# Nanobody mutants against a putative TetR family regulator

The target is a putative TetR family transcriptional regulator from Gordoniaceae.

Target sequence: MVAQAQTRRRIKEIGRQMLLDEGYTAASIASIAEEAGFTTGAFYSNFTSKAQLTLEVLADLQQECQDELADILAAPADADVIDRLHTWCNRLLDSGWPRLELEFALSIRGDDELVATEGDRNREAVNGLAPLIAERLPVPSTGPFAAENVAEMILNMAFGIAVRNVIDPRVTADGIFESIRTVMSAQVADG

Starting nanobody, numbered sequentially along the chain: QVQLVESGGGLVQAGGSLRLSCAASRRTGSIKAMAWFRQAPGKEREFVAKIMWGSGYTTYGDSVKGRFTISRDKGKNTVYLQMDSLKPEDTAVYYCAATLSYVLLRGEEEVDYWGQGTQVTVSS

The predicted pose of the binder on its target:
Amino acid sequence: MVAQAQTRRRIKEIGRQMLLDEGYTAASIASIAEEAGFTTGAFYSNFTSKAQLTLEVLADLQQECQDELADILAAPADADVIDRLHTWCNRLLDSGWPRLELEFALSIRGDDELVATEGDRNREAVNGLAPLIAERLPVPSTGPFAAENVAEMILNMAFGIAVRNVIDPRVTADGIFESIRTVMSAQVADG
Amino acid sequence: QVQLVESGGGLVQAGGSLRLSCAASRRTGSIKAMAWFRQAPGKEREFVAKIMWGSGYTTYGDSVKGRFTISRDKGKNTVYLQMDSLKPEDTAVYYCAATLSYVLLRGEEEVDYWGQGTQVTVSS
């Protein structure tokens, strides 16, 4: 049990690195197992498939993202927080995570169960972001501009940036954060 | 900690029906899927059915597809297994299972919490 848990953790650690660096298609079970120091048999003793490993990796990345965002937003909204968010977003774009999300989503299209599983995880991303929005923005409690719907809009925009960044690395979070700083400067001047 | 409590097991004649229930003792906000497994005497525990907690998407083992139906009531933190057209080979201890991770939930190693099991006996 302890040795099996250590083996599973090592395979997942190496798999995460390779999935982020190489992408879903290129990262093979054989290469993940070999790099972790194990056989493909040991891989299958711990994960039923590469898809299962990838589901767990993406879920971990999502939780880490939510925790990091919550930490940044715990401070008062000012230029320092906006700078930290800006740097943080561009780091996420460079991490390989957005490519992995997109490649995996497209790779699983024919598997209804994997699609449903990822659909639940994506809904949880909305549910995790919405409370943070509600704490920081004067949004109504219900209706089309409630925090949940604003969270949907933000996530859709982040996916748009991520898709474009894959084919044009000059597309980053810079434009969005320039707009945010402009709005925040206008609000401070009025107040 | 999640505690899973099964009920609804018993003795039934072949061709009959039973409905199993499994109630979770805590909020299911962290639970991603719930499932039923079963273990017949002398055999390994096998997957029966799964339901995704969010979407309600269901998956069935080949031996029960078309005869069993899994469902959930999010308000009661409860999953159900409706078992119709029961056969003697369905005789087993049925276990409720839950996972906190986004997994396919086919093997015992993917389960985070187990119920204690409920006996289902199908007489010929």
């Amino acid at each position: 049990m302890v040795a099996q848990a250590q083996t599973r953790r090592r395979i997942k650690e190496i798999g995460r690195q390779m999935l982020l660096d190489e992408g879903y298609t290129a990262a093979s079970i054989a290469s993940i197992a070999e790099e972790a120091g194990f056989t493909t048999g040991a891989f299958y003793s711990n994960f039923t498939s590469k898809a299962q490993l990838t589901l767990e990796v993406l879920a971990d990345l999502q939780q880490e993202c939510q925790d990091e965002l919550a930490d940044i937003l715990a401070a008062p909204a000012d230029a320092d927080v906006i700078d930290r968010l800006h740097t943080w977003c561009n780091r996420l774009l460079d991490s390989g995570w957005p490519r992995l999300e997109l490649e995996f989503a497209l790779s699983i299209r024919g598997d209804d169960e994997l699609v449903a599983t990822e659909g639940d995880r994506n809904r949880e991303a909305v549910n995790g972001l919405a409370p943070l929005i509600a704490e920081r923005l004067p949004v109504p409690s219900t209706g089309p501009f409630a925090a949940e719907n604003v969270a949907e809009m933000i996530l859709n925009m982040a996916f748009g940036i991520a898709v474009r960044n894959v084919i044009d690395p000059r597309v980053t979070a810079d434009g969005i954060f320039e707009s945010i700083r402009t709005v925040m400067s206008a609000q401070v001047a009025d107040g | 900690q999640v505690q899973l409590v099964e009920s609804g097991g018993g003795l039934v004649q072949a061709g009959g029906s039973l409905r199993l229930s499994c109630a979770a003792s805590r909020r299911t906000g962290s639970i991603k899927a719930m499932a039923w497994f079963r273990q017949a005497p002398g055999k390994e525990r096998e997957f029966v059915a799964k339901i995704m907690w969010g979407s309600g998407y269901t998956t069935y083992g080949d031996s029960v597809k078309g005869r069993f139906t899994i469902s959930r009531d999010k308000g009661k933190n409860t999953v159900y297994l409706q078992m119709d057209s029961l056969k003697p080979e369905d005789t087993a201890v049925y276990y409720c299972a839950a996972t906190l991770s986004y997994v396919l939930l086919r093997g015992e190693e993917e389960v985070d919490y187990w119920g204690q099991g409920t006996q289902v006996t199908v007489s010929s």

All structures and binding effects here are model predictions, and experiments might show something different.

1. K50->R/Y57->A/E110->R. The starting nanobody is the first reference. In its CDR2, K50 forms a salt bridge with target E113 and Y57 lies against target D112, E113 and A116, while E110 in CDR3 hydrogen bonds to target Q52. The mutant is predicted to be a far weaker binder and is dropped. It has no reliable modelled pose, so its contacts cannot be read. Removing the ring at 57 or reversing the charge at 110 could be costly, but the effects cannot be separated.

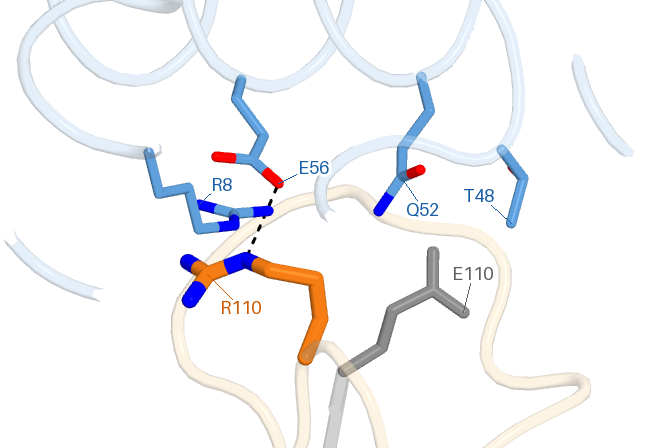
E110->R near target R8, T48, Q52 and E56, with the old side chain in gray, the new one in orange and target residues in blue. In every panel, a dashed line is a polar contact in that particular model; some don't hold up in repeat predictions, and the text doesn't count them.

2. Y57->F. This mutation removes only the hydroxyl from the CDR2 ring that rests on target D112, E113 and A116. It is predicted to be tolerated, with no real gain, and the reference stays. F57 covers the same residues, and binder Y102 picks up a contact with target A59. The ring, rather than its hydroxyl, appears to be what this helical surface uses.

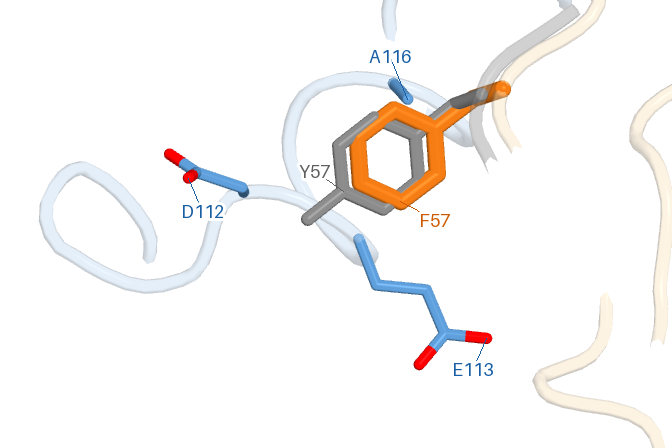
Y57->F with target D112, E113 and A116.

3. S55->I/T59->H/L104->F. In CDR2, S55 hydrogen bonds to target D120 through both backbone and side chain, and T59 hydrogen bonds to target E113. L104 in CDR3 sits against target E113 and L114. The combination scores far below the reference and is discarded. No dependable pose emerges. Isoleucine cannot replace the serine's side-chain hydrogen bond, and all the new residues are bulkier, so lost polar contacts and crowding are both plausible causes.

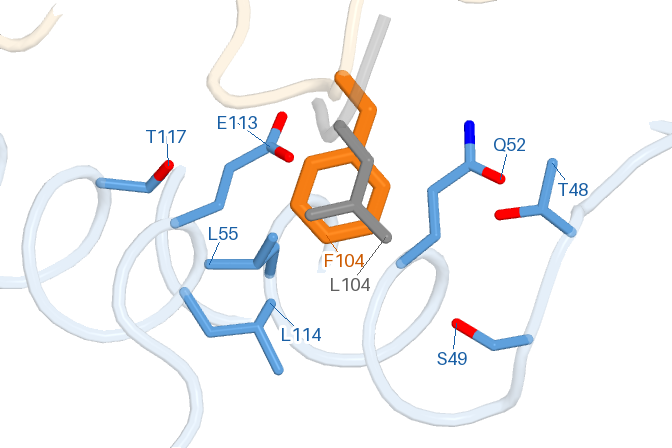
L104->F among target T48, S49, Q52, L55, E113, L114 and T117.

4. K50->R/S55->N/E110->D. Each mutation keeps the charge or polarity of the original: K50 pairs with target E113, S55 bonds to target D120, and E110 bonds to target Q52. The result is a large predicted loss, and the reference is unchanged. The nanobody cannot be placed with confidence. Asparagine may fit poorly where the small serine meets D120, although this mutant does not isolate that change.

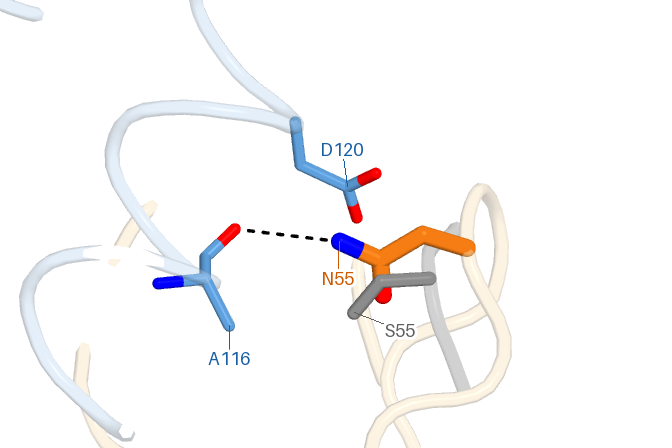
S55->N beside target A116 and D120.

5. S55->R/Y102->F/L104->Y. S55 is a hydrogen-bond partner of target D120, and L104 contacts target E113 and L114. Y102 in CDR3 lies along target T117, D120, R121 and E124 and hydrogen bonds to E124. The set is predicted to be severely damaging and is not kept. Again the pose is too uncertain to interpret. Every mutant so far that replaces S55 or puts a ring at 104 has fared badly, which suggests limited room at these sites, though other mutations were always present.

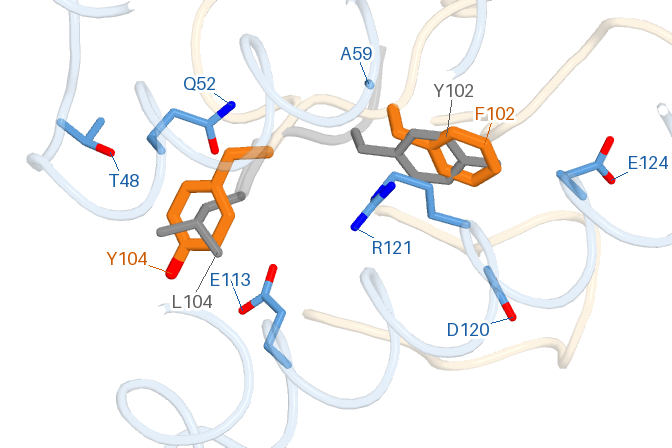
Y102->F and L104->Y with target T48, Q52, A59, E113, D120, R121 and E124.

6. G107->L. G107 in CDR3 has no side chain and makes no lasting contact with the target. The mutation is predicted to be advantageous, and this mutant becomes the reference. L107 reaches target N46 and F47, where a helix gives way to a loop. Elsewhere, binder M52 gains contact with target A116, Y102 with A59 and L104 with Q52, while binder K50 fits less closely against E113 but keeps its salt bridge. The leucine probably helps by burying surface that glycine left uncovered, and it may also steady CDR3.

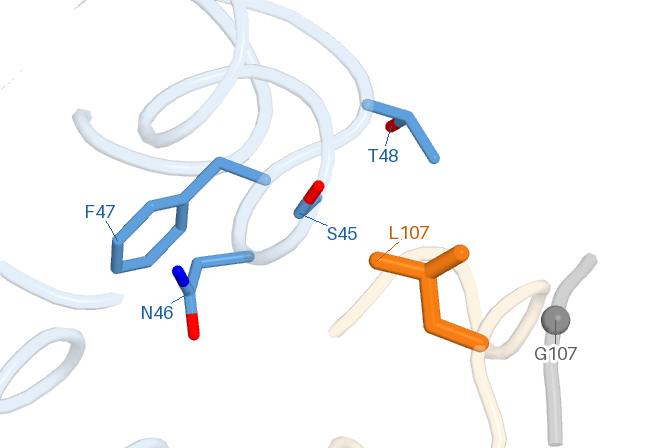
G107->L next to target S45, N46, F47 and T48.

7. L104->R/R106->Y/E110->D. All are in CDR3. In the new reference, L104 nestles among target Q52, L55, E113 and L114, with a backbone hydrogen bond to Q52. R106 forms a salt bridge with target E113, and E110 lies near the like charge of target E56. This mutant is expected to be a much weaker binder and is set aside. It yields no trustworthy pose. Placing a charge against the target's leucines and giving up the R106 salt bridge are both reasonable suspects.

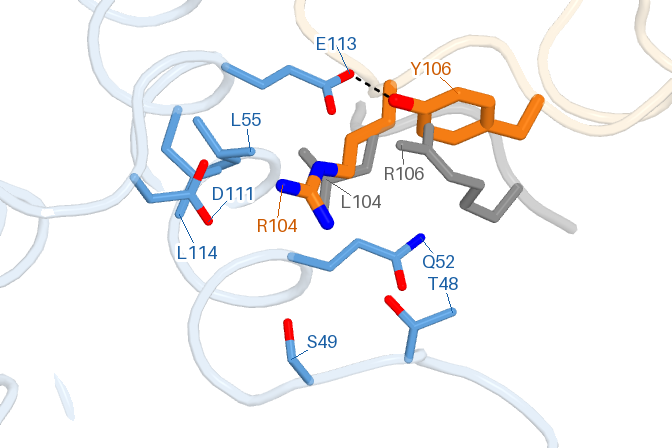
L104->R and R106->Y with target T48, S49, Q52, L55, D111, E113 and L114.

8. Y102->W. Binder Y102 now touches target A59, T117, D120, R121 and E124, and hydrogen bonds to E124 and the backbone of D120. The mutant scores level with the reference, which is retained. W102 reaches target L55 but gives up T117 and the hydrogen bonds. Binder L104 also loses contact with L55, and binder L107 with N46 and F47. What the larger ring gains seems to be offset by these losses.

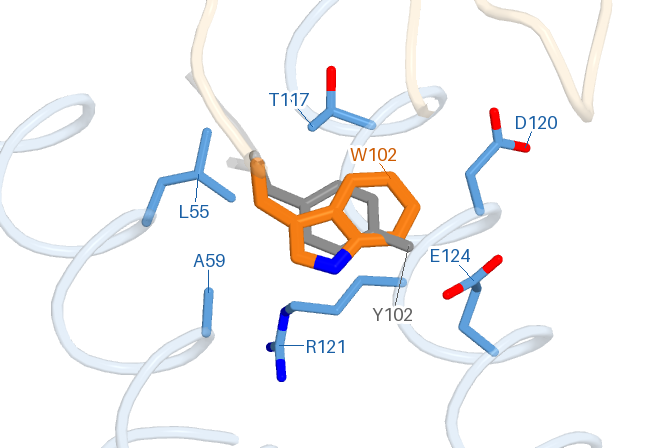
Y102->W with target L55, A59, T117, D120, R121 and E124.

9. K50->R/Y57->F/E109->N. K50 pairs with target E113, Y57 covers target D112, E113 and A116, and E109 in CDR3 hydrogen bonds to target Q4. Together the mutations give a predicted gain, and all are carried into the new reference. R50 keeps the salt bridge and adds a hydrogen bond to target T117, while F57 sits as the tyrosine did. N109 only grazes target Q4, R8, S45 and N46, and binder L104 loses some contact with Q52. Y57->F was neutral alone, so the longer reach of arginine or the removal of charge at 109 is the likelier source of the gain. K50->R is evidently not enough by itself to explain the losses in mutants 1 and 4.

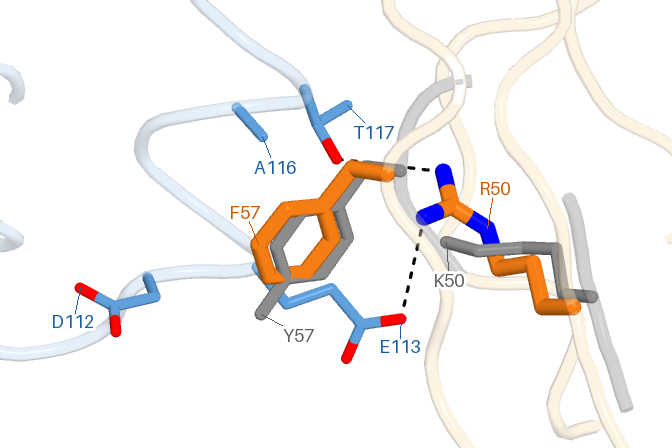
Y57->F and K50->R with target D112, E113, A116 and T117.

10. R50->K/T99->D/L107->S. R50 engages target E113 and T117, T99 in CDR3 has no persistent target contact, and L107 rests on target N46, F47 and T48. The mutant scores well below the reference, a large drop, and is not adopted. K50 retains the salt bridge but not the bond to T117, and neither D99 nor S107 holds a contact with the target. Binder K32 and Y102 gain contacts with target E124, while M52, V103 and L104 each lose some contact. Giving up the leucine's buried surface and the arginine's hydrogen bond could explain the result, and the new charge at 99 may also disturb the loop.

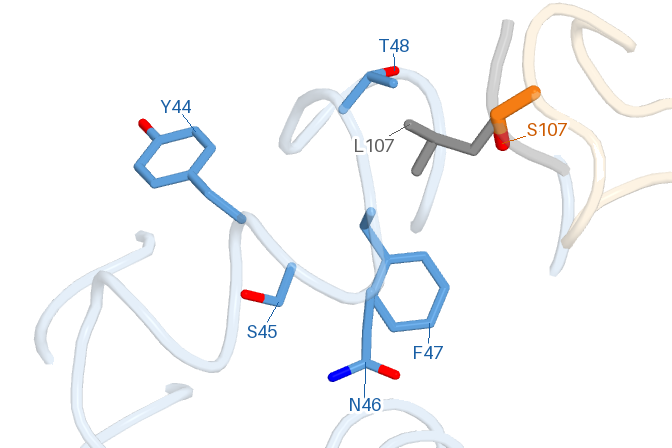
L107->S near target Y44, S45, N46, F47 and T48.

11. M52->L. M52 in CDR2 lies against target A116, T117 and D120. The swap is predicted to be tolerated but brings no advantage, so the reference stands. L52 touches the same residues. Binder K32 gains a salt bridge and Y102 a hydrogen bond with target E124, without a matching change in outcome. Either medium-sized hydrophobic side chain seems to suit this patch.

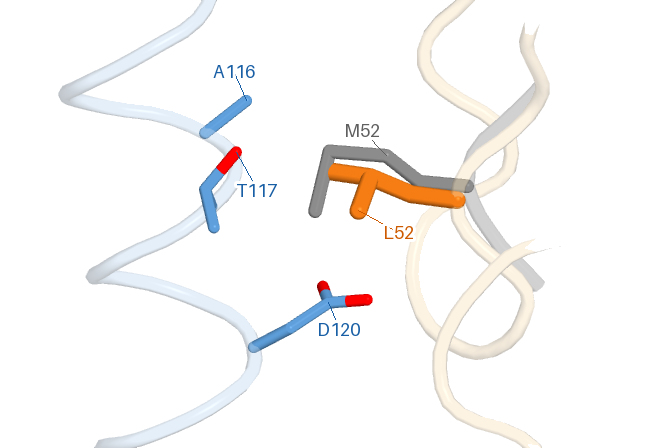
M52->L against target A116, T117 and D120.

12. E110->P. The only notable interaction of binder E110 in the reference is its closeness to the like-charged target E56. Proline here is predicted to be very damaging and is rejected. P110 merely brushes target R8 and Q52. Binder M52 loses target A116 and Y102 loses A59, though K32, R50 and Y102 pick up other contacts. These shifts do not explain so large a loss. Proline restricts the backbone and lacks an amide hydrogen, so it may distort CDR3.

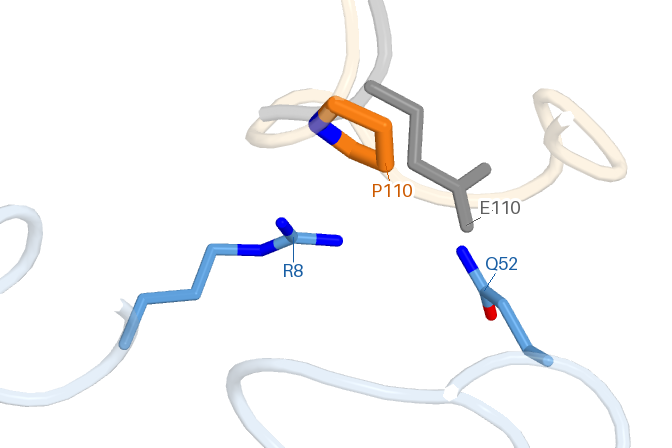
E110->P near target R8 and Q52.

13. M52->L/V103->T/E110->D. Binder M52 contacts target A116, T117 and D120, V103 in CDR3 sits against target Q52 and E56, and E110 is close to E56. The mutant is expected to be a stronger binder and takes over as the reference. L52 keeps the methionine's contacts, and T103 hydrogen bonds to both Q52 and E56. D110 remains near E56 but forms a salt bridge with target R8 and a hydrogen bond with Q52. Binder K32 and Y102 gain bonds to target E124, while L104 loses its backbone bond to Q52. As M52->L was neutral alone, the gain probably comes from the CDR3 mutations: threonine offers polar neighbors a hydroxyl in a valine-like shape, and the shorter acid seems better placed. The losses in mutants 4 and 7, which also carried E110->D, more likely stem from their other mutations.

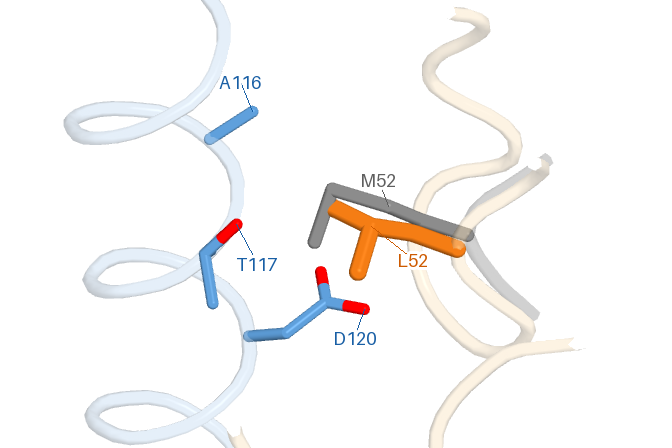
M52->L with target A116, T117 and D120.

14. W53->Y/T103->Q/R106->N. W53 in CDR2 makes only glancing contact with target D120. T103 bonds to target Q52 and E56, and R106 lies against target T48 while pairing with E113. A large loss is predicted, and none of these mutations is kept. There is no credible pose to inspect. Asparagine cannot maintain the salt bridge, and glutamine may be too long for the threonine's site, but neither effect is isolated.

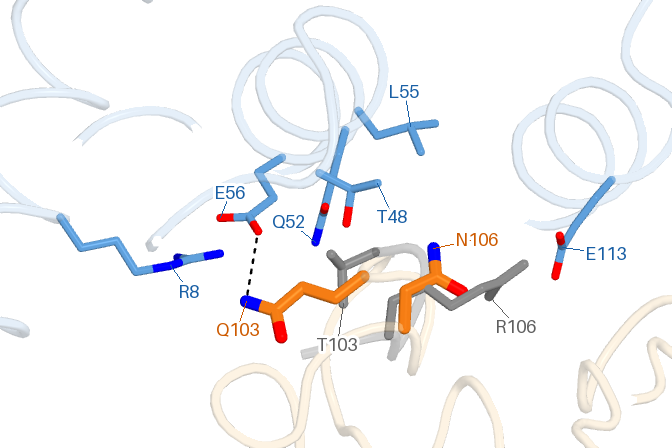
T103->Q and R106->N with target R8, T48, Q52, L55, E56 and E113.

15. L104->K. Binder L104 is surrounded by target Q52, L55, E113 and L114. The mutant scores far below the reference and is dropped. This single mutation is enough to leave the model without a settled pose. Although E113 is nearby, the site is partly lined by leucines, and burying a charge there is probably costly. Together with the mutants carrying F, Y or R at 104, this suggests a need for a compact aliphatic side chain.

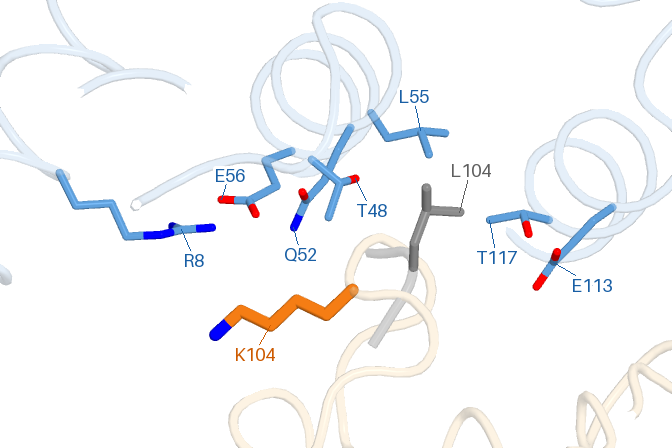
L104->K among target R8, T48, Q52, L55, E56, E113 and T117.

16. F57->Y/Y102->W/D110->E. Binder F57 covers target D112, E113 and A116. Y102 spans target A59, T117, D120, R121 and E124, bonding to E124, and D110 engages target R8 and Q52. The mutant is expected to be a weaker binder, and the reference holds. Y57 keeps the same contacts, while W102 reaches L55 but loses T117 and the bond to E124. E110 loses R8 and Q52 and stays near the like charge of E56. Binder T103 also loses its hydrogen bonds, although L104 regains its backbone bond to Q52. The exchanges at 57 and 102 were each neutral in earlier backgrounds, which points to D110->E and the disrupted polar network as the likely cause.

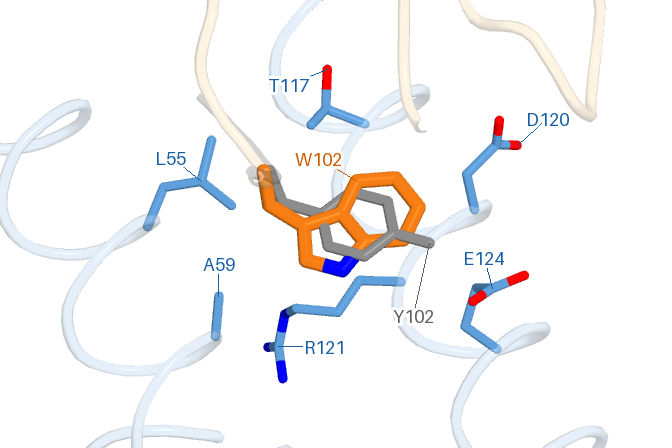
Y102->W with target L55, A59, T117, D120, R121 and E124.

The best design overall is mutant 13, which carries K50->R/M52->L/Y57->F/V103->T/G107->L/E109->N/E110->D. It is predicted to bind far more strongly than the starting nanobody, and its interface is modelled with confidence.

Final sequence: QVQLVESGGGLVQAGGSLRLSCAASRRTGSIKAMAWFRQAPGKEREFVARILWGSGFTTYGDSVKGRFTISRDKGKNTVYLQMDSLKPEDTAVYYCAATLSYTLLRLENDVDYWGQGTQVTVSS

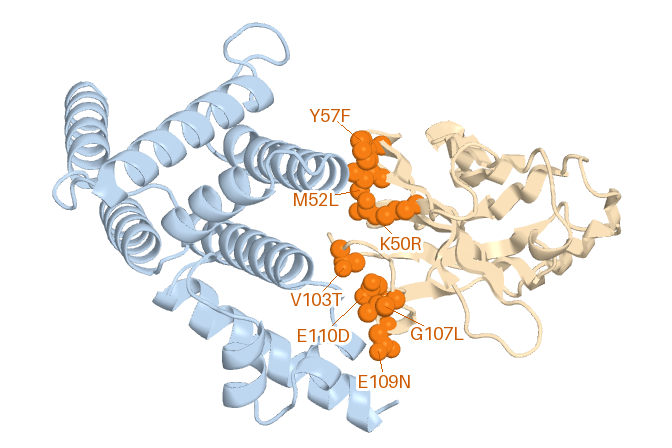
The whole final complex, with the target in pale blue, the binder in pale orange and side chains that differ from the start as orange spheres.

Along the acidic target helix from D112 to E124, the predictions favor positive charges and hydrogen-bond donors. Binder R50, T59 and R106 converge on target E113, G54 and S55 bond to D120, and K32 and Y102 meet E124. Between these anchors, they favor leucine or methionine at binder position 52 and aromatic rings at 57 and 102, with phenylalanine or tyrosine serving at 57 and tryptophan offering no gain over tyrosine at 102.

In CDR3, the predictions favor leucine at 104 against target L55 and L114, and leucine at 107 over target N46 to T48. For the polar patch of target R8, Q52 and E56, they favor short polar side chains, with threonine at 103 and aspartate at 110, though these were introduced together. The clearest things to avoid are lysine at 104 and proline at 110, each predicted to be very damaging alone. Replacing S55 or R106, removing the ring at 57, shrinking L107 or putting a ring or arginine at 104 also looks unfavorable, but that evidence comes only from combined mutations.